# A Nanobody on YciH: Reading an Interface Edit by Edit

## The starting design and how it sits

The target is the stress response translation initiation inhibitor YciH from Candidatus Thermoplasmatota; the chain used here may be one domain of it. The binder is a nanobody, a single antibody domain that reaches its target mainly through three loops, CDR1, CDR2 and CDR3. Both chains are numbered sequentially, not by an antibody scheme.

Target sequence: MFIKIYVDVRRYGKKVTIIDGFDPKLVDLEEIAKMLKKKVAAGGTVKNGRIEIQGDHREKIAKILEDMGYTVEVL

Starting binder sequence: EVQLQASGGGLVQAGGSLRLSCAASRSIDDDTVFGWYRQAPGKQRELVASILGSVFRFYPDSVKGRFAISRDNAENTVYLQMNSLKPEDTAVYYCNTRKGRRKQFWGQGTQVTVSS

Predicted complex (target, then binder):
Amino acid sequence: MFIKIYVDVRRYGKKVTIIDGFDPKLVDLEEIAKMLKKKVAAGGTVKNGRIEIQGDHREKIAKILEDMGYTVEVL
Amino acid sequence: EVQLQASGGGLVQAGGSLRLSCAASRSIDDDTVFGWYRQAPGKQRELVASILGSVFRFYPDSVKGRFAISRDNAENTVYLQMNSLKPEDTAVYYCNTRKGRRKQFWGQGTQVTVSS
């Protein structure tokens, strides 16, 4: 399972970390988002089957997911 | 330092089930990734399940749908439920934490032997 992590730049230059590639039929995206928000101490949501975390947390989230055993591509 | 002790292995027929336990020497943080690993003779140690917190889990395709990891914070214990066991699951099973690169002393594992 390949997980992609990238940053989307929003209004006023604010960065949002996007985590894409989880299958919502196999995992609970809201629970994953909850754990990631806690680990990086940031706000976020689930939108359009993707997890959005405020700020640029690509490297920390990639390490968490890699430690879990996921294959992660940071873009 | 947390000490982790794996137990619950044994001999089981193909198609059978086993439940492994990984007891921790003290309270375990919800922000620590725990993993179950296995190593068959002549093979590299491989991850077969991981859990972060109480609900965020990973399984490789080789065991997905057959193995289930869970944790019990009150007992400081992480479990691996293994169902529909195959002879290919024969290995020594270990538990460890994944705090980045710090996973060096694995201790003793628990032997699982699945006969055809």
């Amino acid at each position: 399972m390949f997980i992609k992590i990238y940053v989307d730049v929003r209004r006023y230059g604010k960065k949002v970390t996007i985590i894409d590639g989880f299958d919502p039929k196999l995992v609970d995206l809201e629970e994953i988002a909850k754990m990631l928000k806690k680990k990086v101490a940031a706000g976020g949501t689930v939108k359009n089957g993707r997890i959005e975390i405020q700020g640029d947390h690509r490297e920390k989230i990639a390490k968490i997911l890699e430690d879990m055993g996921y294959t992660v591509e940071v873009l | 330092e947390v000490q982790l002790q794996a137990s619950g292995g044994g001999l089981v027929q193909a198609g059978g089930s086993l439940r492994l336990s990984c007891a921790a020497s003290r309270s375990i943080d919800d922000d620590t990734v725990f993993g179950w690993y296995r190593q068959a003779p002549g093979k590299q140690r491989e991850l077969v399940a991981s859990i972060l917190g109480s609900v965020f889990r990973f399984y490789p395709d080789s065991v997905k749908g057959r193995f289930a990891i869970s944790r019990d914070n009150a007992e400081n214990t992480v479990y691996l439920q293994m169902n529909s066991l195959k002879p290919e699951d024969t290995a020594v099973y270990y538990c460890n934490t994944r705090k980045g690169r710090r996973k060096q002393f694995w201790g003793q594992g628990t032997q699982v032997t699945v006969s055809s």

The structures and the verdicts below are computed estimates of interface quality; no experiment stands behind them, and whether any of these designs really binds is unknown.

In the starting model, the binder lies across two helical stretches of the target, E31 to K39 and K63 to M68, and the nearby loop residues F22, G69 and Y70. From CDR1, D31 rests against target K39 and hydrogen-bonds to it through its own backbone, while V33 touches D67 and M68. CDR2 brings S50, L52, V55, F56, R57 and F58. From CDR3, R98 reaches D67.

Each round changes one or two binder residues in the running best, which at first is the starting design. Try to guess each answer before reading on.

## From the CDR3 tip to the CDR2 face

What does G100A do to the binder's affinity for the target? G100 sits in CDR3 and makes only slight contact with target K63 and D67. The edit adds a single methyl group. There is no discernible effect on predicted affinity, so the running best stays as it is. A100 has no steady contact with the target, and a position that touches so little probably has little to offer a small side chain.

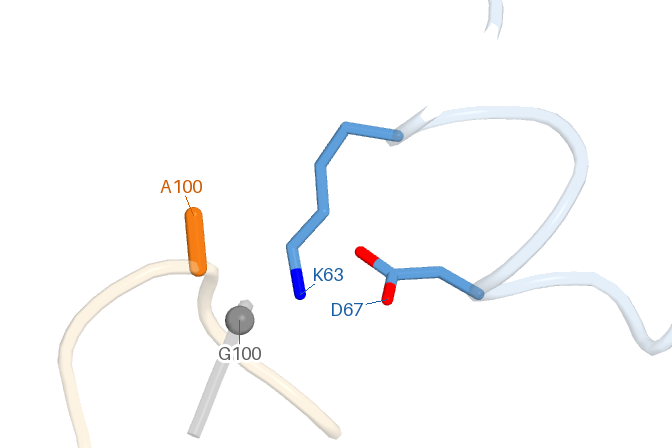
G100A in close-up, with the old side chain in gray, the new one in orange and target residues K63 and D67 in blue. Throughout, dashed lines are the polar contacts of just the one model drawn; the discussion ignores those that don't recur across predictions.

Does S50R sacrifice binding strength? S50, in CDR2, lies against target M68, and its side chain hydrogen-bonds to that residue's backbone. Yes, some predicted strength is sacrificed, and the edit is dropped. R50 still touches M68 and hydrogen-bonds to the backbone of both D67 and M68. Around it, though, V33 loses D67, and D31 trades its backbone hydrogen bond for a salt bridge with K39. The likely problem is size: a long arginine seems to disturb its neighbors more than its extra bond repays.

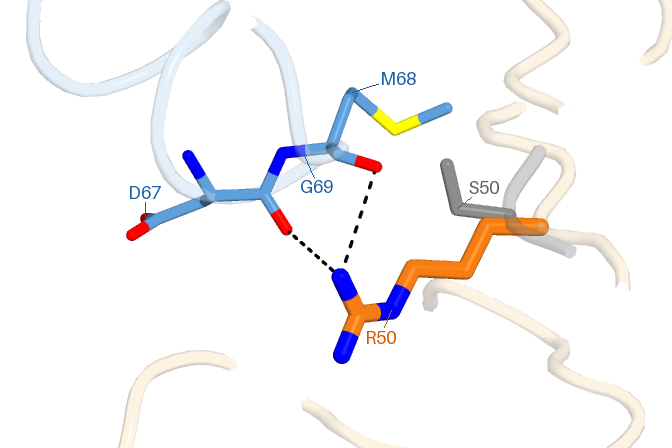
S50R in close-up, with target residues D67, M68 and G69.

Would F56Y and F58I together make the binder better? In CDR2, F56 lies among target F22, I32, L65, M68 and Y70, while F58 covers M68, G69 and Y70. Probably not; the pair looks far worse, and the running best is unchanged. The model no longer settles on a reliable pose, so there are no new contacts to interpret. One edit puts a polar hydroxyl on a ring in greasy surroundings and the other removes a ring altogether; either might be to blame, and this round can't separate them.

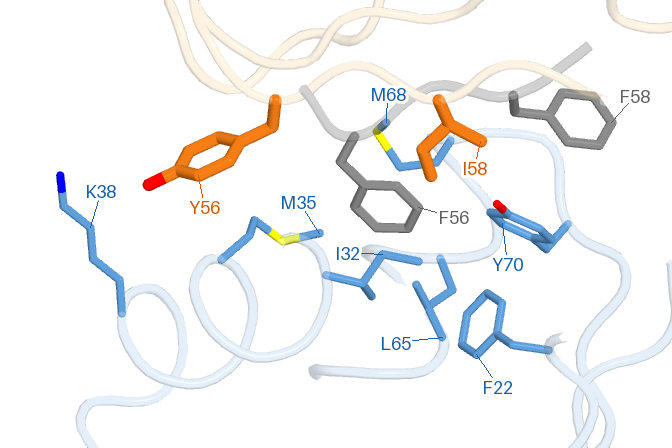
F56Y and F58I in close-up, with target residues F22, I32, M35, K38, L65, M68 and Y70.

## Three loops meet the second helix

Now take V33I and R57T together. V33, in CDR1, touches target D67 and M68; R57, in CDR2, hydrogen-bonds to Y70 through its backbone. Do the two edits help or harm the binding? They help, by prediction, and both are carried forward. The listed contacts hardly move: I33 meets the same two residues, and T57 keeps the backbone bond to Y70. Isoleucine's slightly larger greasy surface may suit M68, but the contacts don't settle the matter, and the gain belongs to the pair.

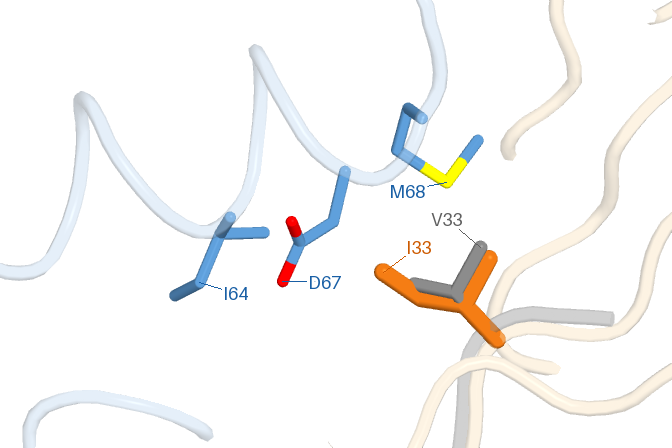
V33I in close-up, with target residues I64, D67 and M68.

Could R98S cost the binder some of its grip on the target? In the starting model R98, in CDR3, hydrogen-bonds to the backbone of target D67, but in the running best it only grazes that residue. No; the grip is predicted to tighten, and S98 joins the running best. The small serine rests against D67, and nearby R102 now forms a salt bridge with D67, though it also sits close to the positively charged K63. A plausible reading is that a smaller, uncharged residue at 98 leaves D67 open to R102.

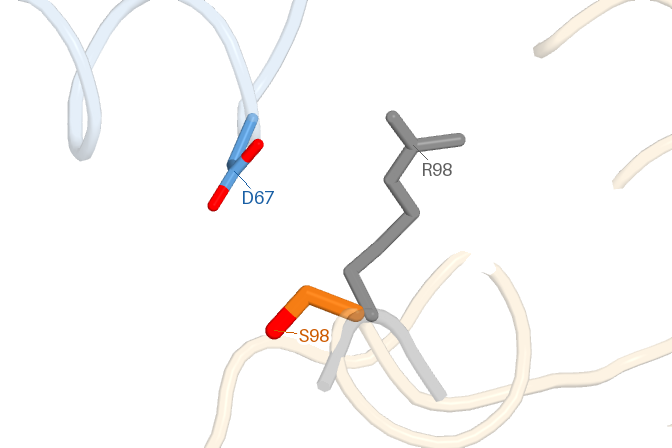
R98S in close-up, with target residue D67.

## Inside the CDR2 face

Assuming the F56M variant were built, would it beat the running best at binding the target? F56 still touches target F22, I32, L65, M68 and Y70. Probably not; it is expected to fall short, and F56 stays. M56 keeps only I32 and M68. Methionine is greasy too, but it is a flexible chain without a ring, which probably explains why it covers less of this patch.

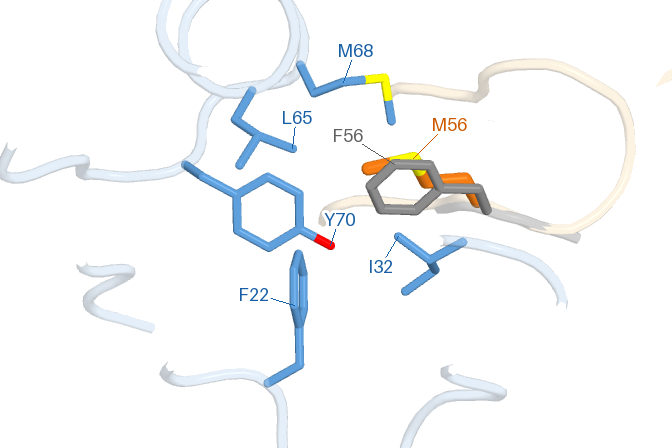
F56M in close-up, with target residues F22, I32, L65, M68 and Y70.

What happens to the affinity with L52G? L52, in CDR2, lies against target M35, K39 and M68. The predicted affinity drops sharply, and the edit is rejected. G52 has only a faint contact with M68, and the whole pose shifts. Glycine has no side chain, so the greasy contact that leucine supplied is simply missing.

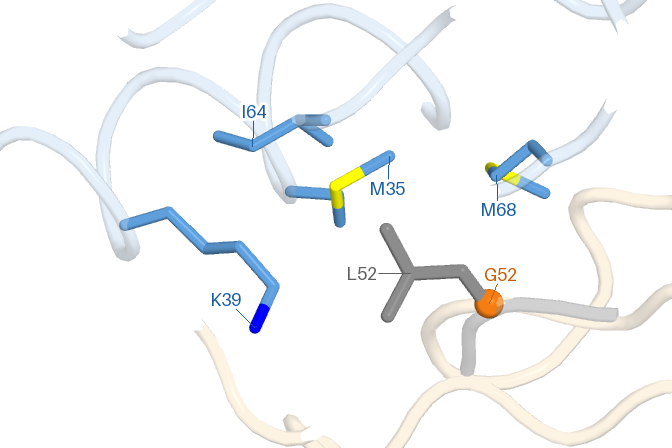
L52G in close-up, with target residues M35, K39, I64 and M68.

Does pairing L52I with G53A sacrifice binding strength? L52 touches the same three target residues, and neighboring G53 only brushes M35. Yes, the model expects a loss, though a milder one than with glycine at 52, and neither edit is kept. I52 holds M35 and M68 but gives up K39; A53 brushes M35 much as glycine does, and F56 picks up M35. Isoleucine is as greasy as leucine but branches differently, which may account for the lost contact. Since the edits came together, that remains a guess.

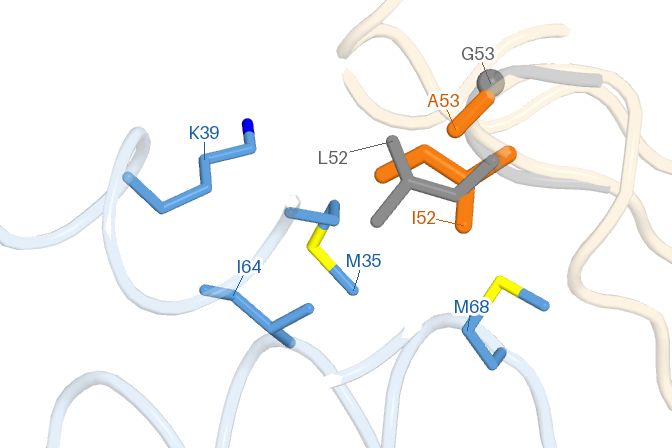
L52I and G53A in close-up, with target residues M35, K39, I64 and M68.

Would F56L make the binder better? F56 keeps its five target neighbors: F22, I32, L65, M68 and Y70. Probably not; it looks worse in the model, and phenylalanine remains. L56 does reach F22, I32, M68 and Y70 and adds M35, but it loses L65. Farther away, R102 loses its salt bridge with D67 and its place near K63. Leucine is greasy but smaller than phenylalanine and has no ring, so it probably fills this site less well.

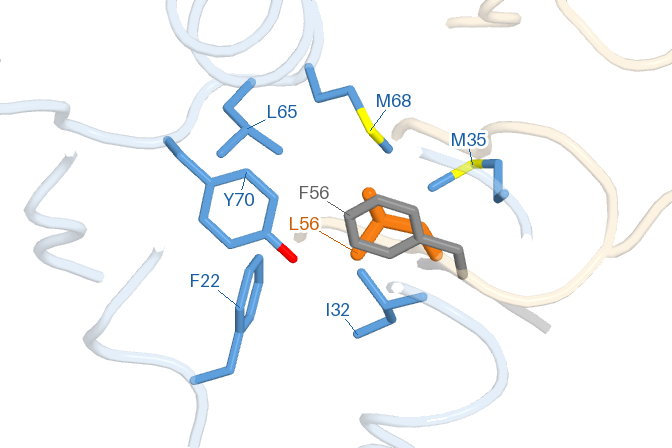
F56L in close-up, with target residues F22, I32, M35, L65, M68 and Y70.

Tell me plainly: does S50M help or harm the binding? S50 still rests on target M68, with its side chain hydrogen-bonded to the backbone there. It harms, and by a wide margin in the prediction, so S50 stays. No dependable pose emerges, and therefore no contacts can be read. Methionine is larger than serine and has no hydroxyl to offer that backbone, a likely reason for the failure.

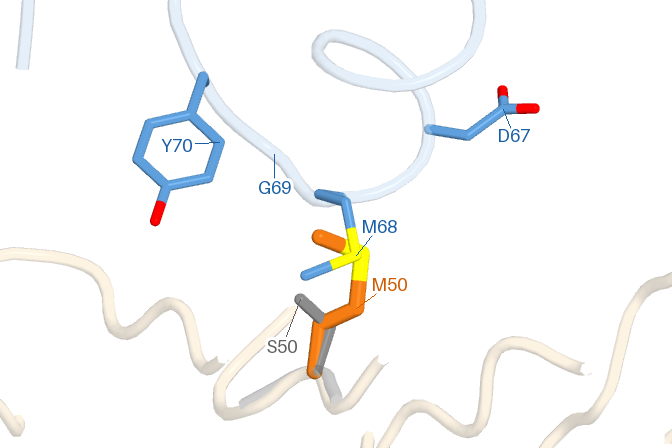
S50M in close-up, with the variant laid onto the earlier design's pose and target residues D67, M68, G69 and Y70.

## CDR1 beside the lysines, and back across the site

Could D31T cost the binder some of its grip? D31, in CDR1, touches target K39 and hydrogen-bonds to it through its backbone. The edit removes a negative charge next to a lysine. No; the grip is predicted to tighten, and T31 enters the running best. It keeps the backbone bond to K39 and now touches K38 as well. Next to it, D30 forms a salt bridge with K38, and I33 reaches I64. Perhaps D30 supplies the negative charge this corner needs, leaving 31 free for a small, uncharged polar residue.

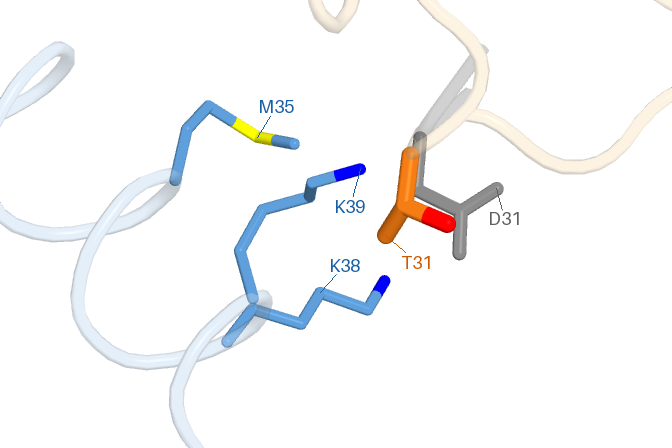
D31T in close-up, with target residues M35, K38 and K39.

Assuming the S50W variant were built, would it beat the running best? S50 has the same contact and side-chain hydrogen bond at target M68. Most likely not; it is expected to fall far short, and the edit is discarded. Again the model finds no pose to trust. Tryptophan is the bulkiest side chain of all, and there is probably no room for it so close to M68.

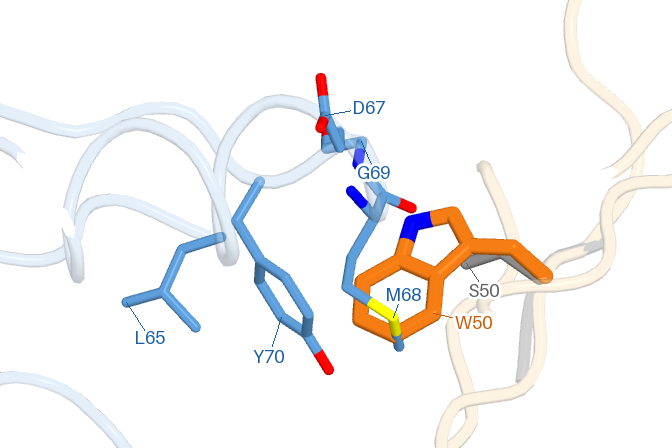
S50W in close-up, with the variant laid onto the earlier design's pose and target residues L65, D67, M68, G69 and Y70.

What do F56V and S98H do to the affinity when they arrive together? F56 has its usual five target neighbors, and S98 rests on D67. Predicted affinity falls steeply, and both edits are left out. V56 touches only E31 and I32. H98 still meets D67, yet R101 and R102 both lose their salt bridges to that residue. Valine is probably too small to cover the patch that phenylalanine fills, but histidine may share the blame.

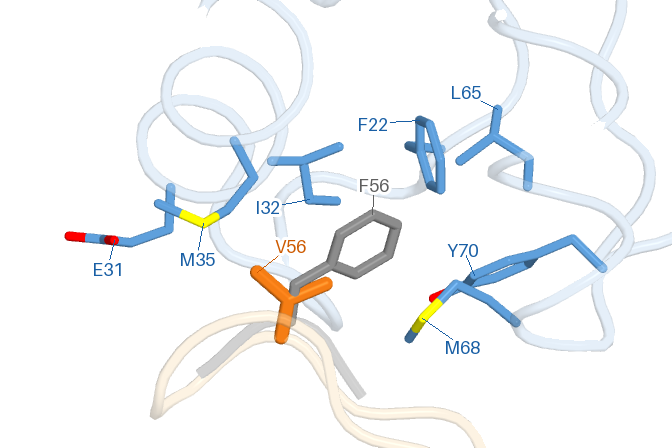
F56V in close-up, with target residues F22, E31, I32, M35, L65, M68 and Y70.

Does T31V sacrifice binding strength? T31 now touches target K38 and K39 and makes its backbone hydrogen bond to K39. Valine is close to threonine in size but lacks the hydroxyl. Yes, a great deal of strength is lost in the prediction, and T31 stays. The model offers no reliable pose, so the contacts can't explain the drop. A greasy side chain beside two charged lysines is a reasonable suspect.

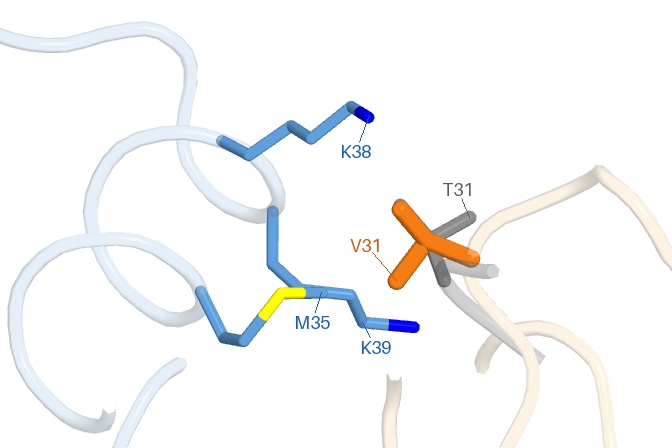
T31V in close-up, with the variant laid onto the earlier design's pose and target residues M35, K38 and K39.

## The CDR2 residues by M68

Would S50L make the binder better? The serine it replaces touches target M68 and bonds to its backbone through the side chain. Probably not; it looks far worse by prediction, and S50 holds its place. Once more no trustworthy pose appears. Leucine is bulkier than serine and can't form a side-chain hydrogen bond, which likely counts against it here.

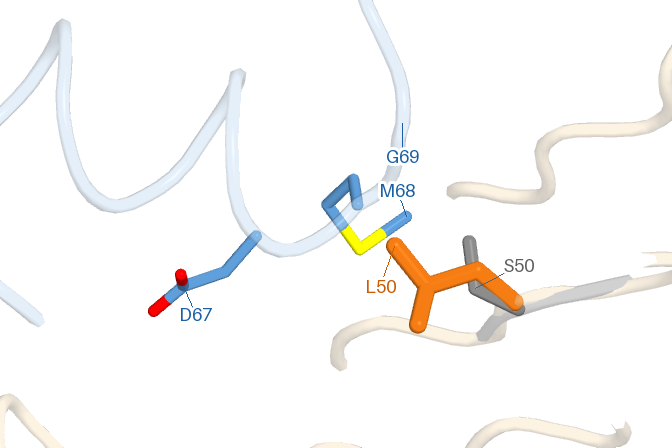
S50L in close-up, with the variant laid onto the earlier design's pose and target residues D67, M68 and G69.

Does I51V help or harm? I51, next door in CDR2, has only a light contact with target M68. Neither, really: the prediction is about even, and the running best is unchanged. V51 makes the same light contact. Taking one carbon from a side chain that does so little at the interface would be expected to matter little.

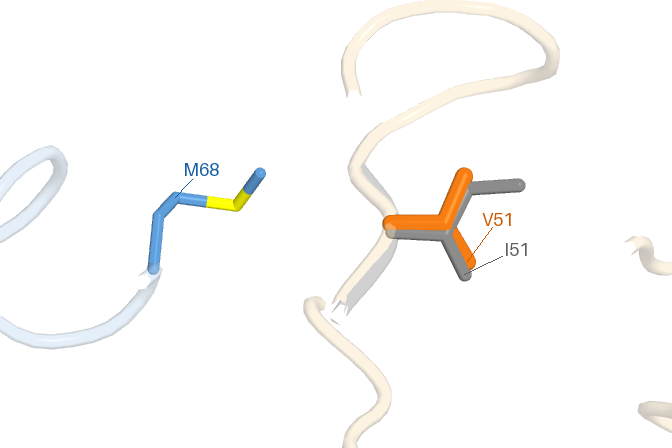
I51V in close-up, with target residue M68.

Could S50T cost the binder some of its grip? S50 is still in contact with target M68 and bonded to its backbone. No, the predicted grip stays about as before, and serine is retained. T50 keeps both the contact and the side-chain hydrogen bond. Threonine has a hydroxyl, as serine does, and is only slightly larger, which probably explains the tie.

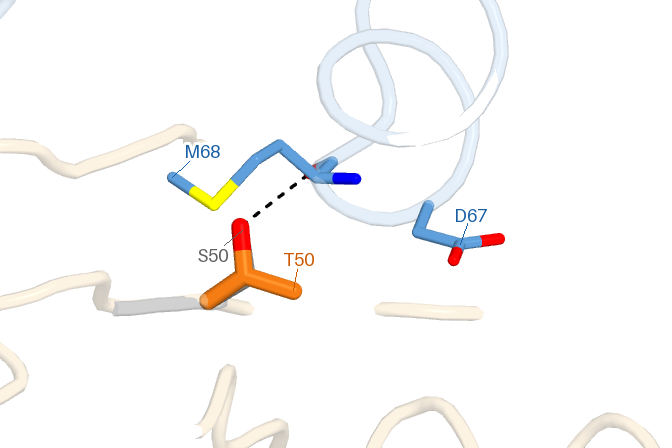
S50T in close-up, with target residues D67 and M68.

## The finished interface

The overall best is the design that emerged from the D31T round. It carries D31T, V33I, R57T and R98S, and it is predicted to be far better than the starting design, with a confidently modelled interface.

Final binder sequence: EVQLQASGGGLVQAGGSLRLSCAASRSIDDTTIFGWYRQAPGKQRELVASILGSVFTFYPDSVKGRFAISRDNAENTVYLQMNSLKPEDTAVYYCNTSKGRRKQFWGQGTQVTVSS

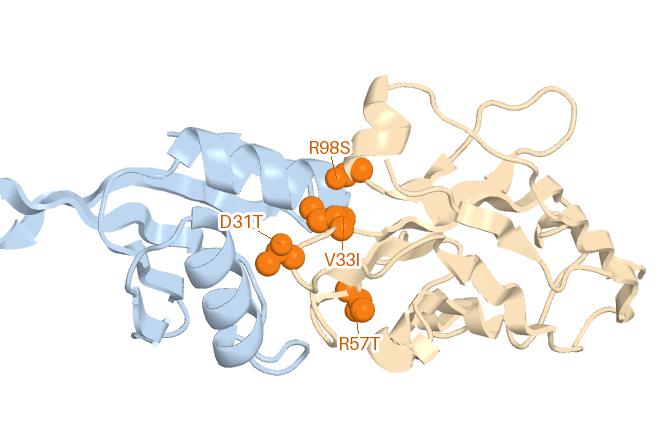
The whole final complex, with the target in pale blue, the binder in pale orange, and the side chains that differ from the start as orange spheres.

## What this target wants from a binder

The predictions favor a greasy center framed by charged and polar contacts. At the center is F56, among target F22, I32, L65, M68 and Y70. Keep phenylalanine there: methionine and leucine each look worse alone, and tyrosine and valine fail in company with other edits. L52 supports it against M35, K39 and M68. Glycine is a poor choice there, and isoleucine is doubtful, having been tried only alongside G53A. F58 covers M68, G69 and Y70, but its one replacement came with F56Y, so its own weight is unknown.

Position 50 favors a small side chain with a hydroxyl that can bond to the backbone of M68. Serine and threonine look equal; arginine, methionine, leucine and tryptophan all look worse, so avoid bulk.

In CDR1, threonine at 31 is favored over both aspartate and valine beside K38 and K39, with D30 supplying the negative charge. I33 adds greasy contact with I64 and M68, though its benefit was never separated from that of R57T.

In CDR3, D67 is the residue to answer with positive charge. The final model does so through R101 and R102, with a small serine at 98 in place of arginine. Histidine at 98 is a caution only, since it came with F56V. Small changes at 51 and 100, where contact is slight, are predicted to make little difference, so effort is better spent elsewhere.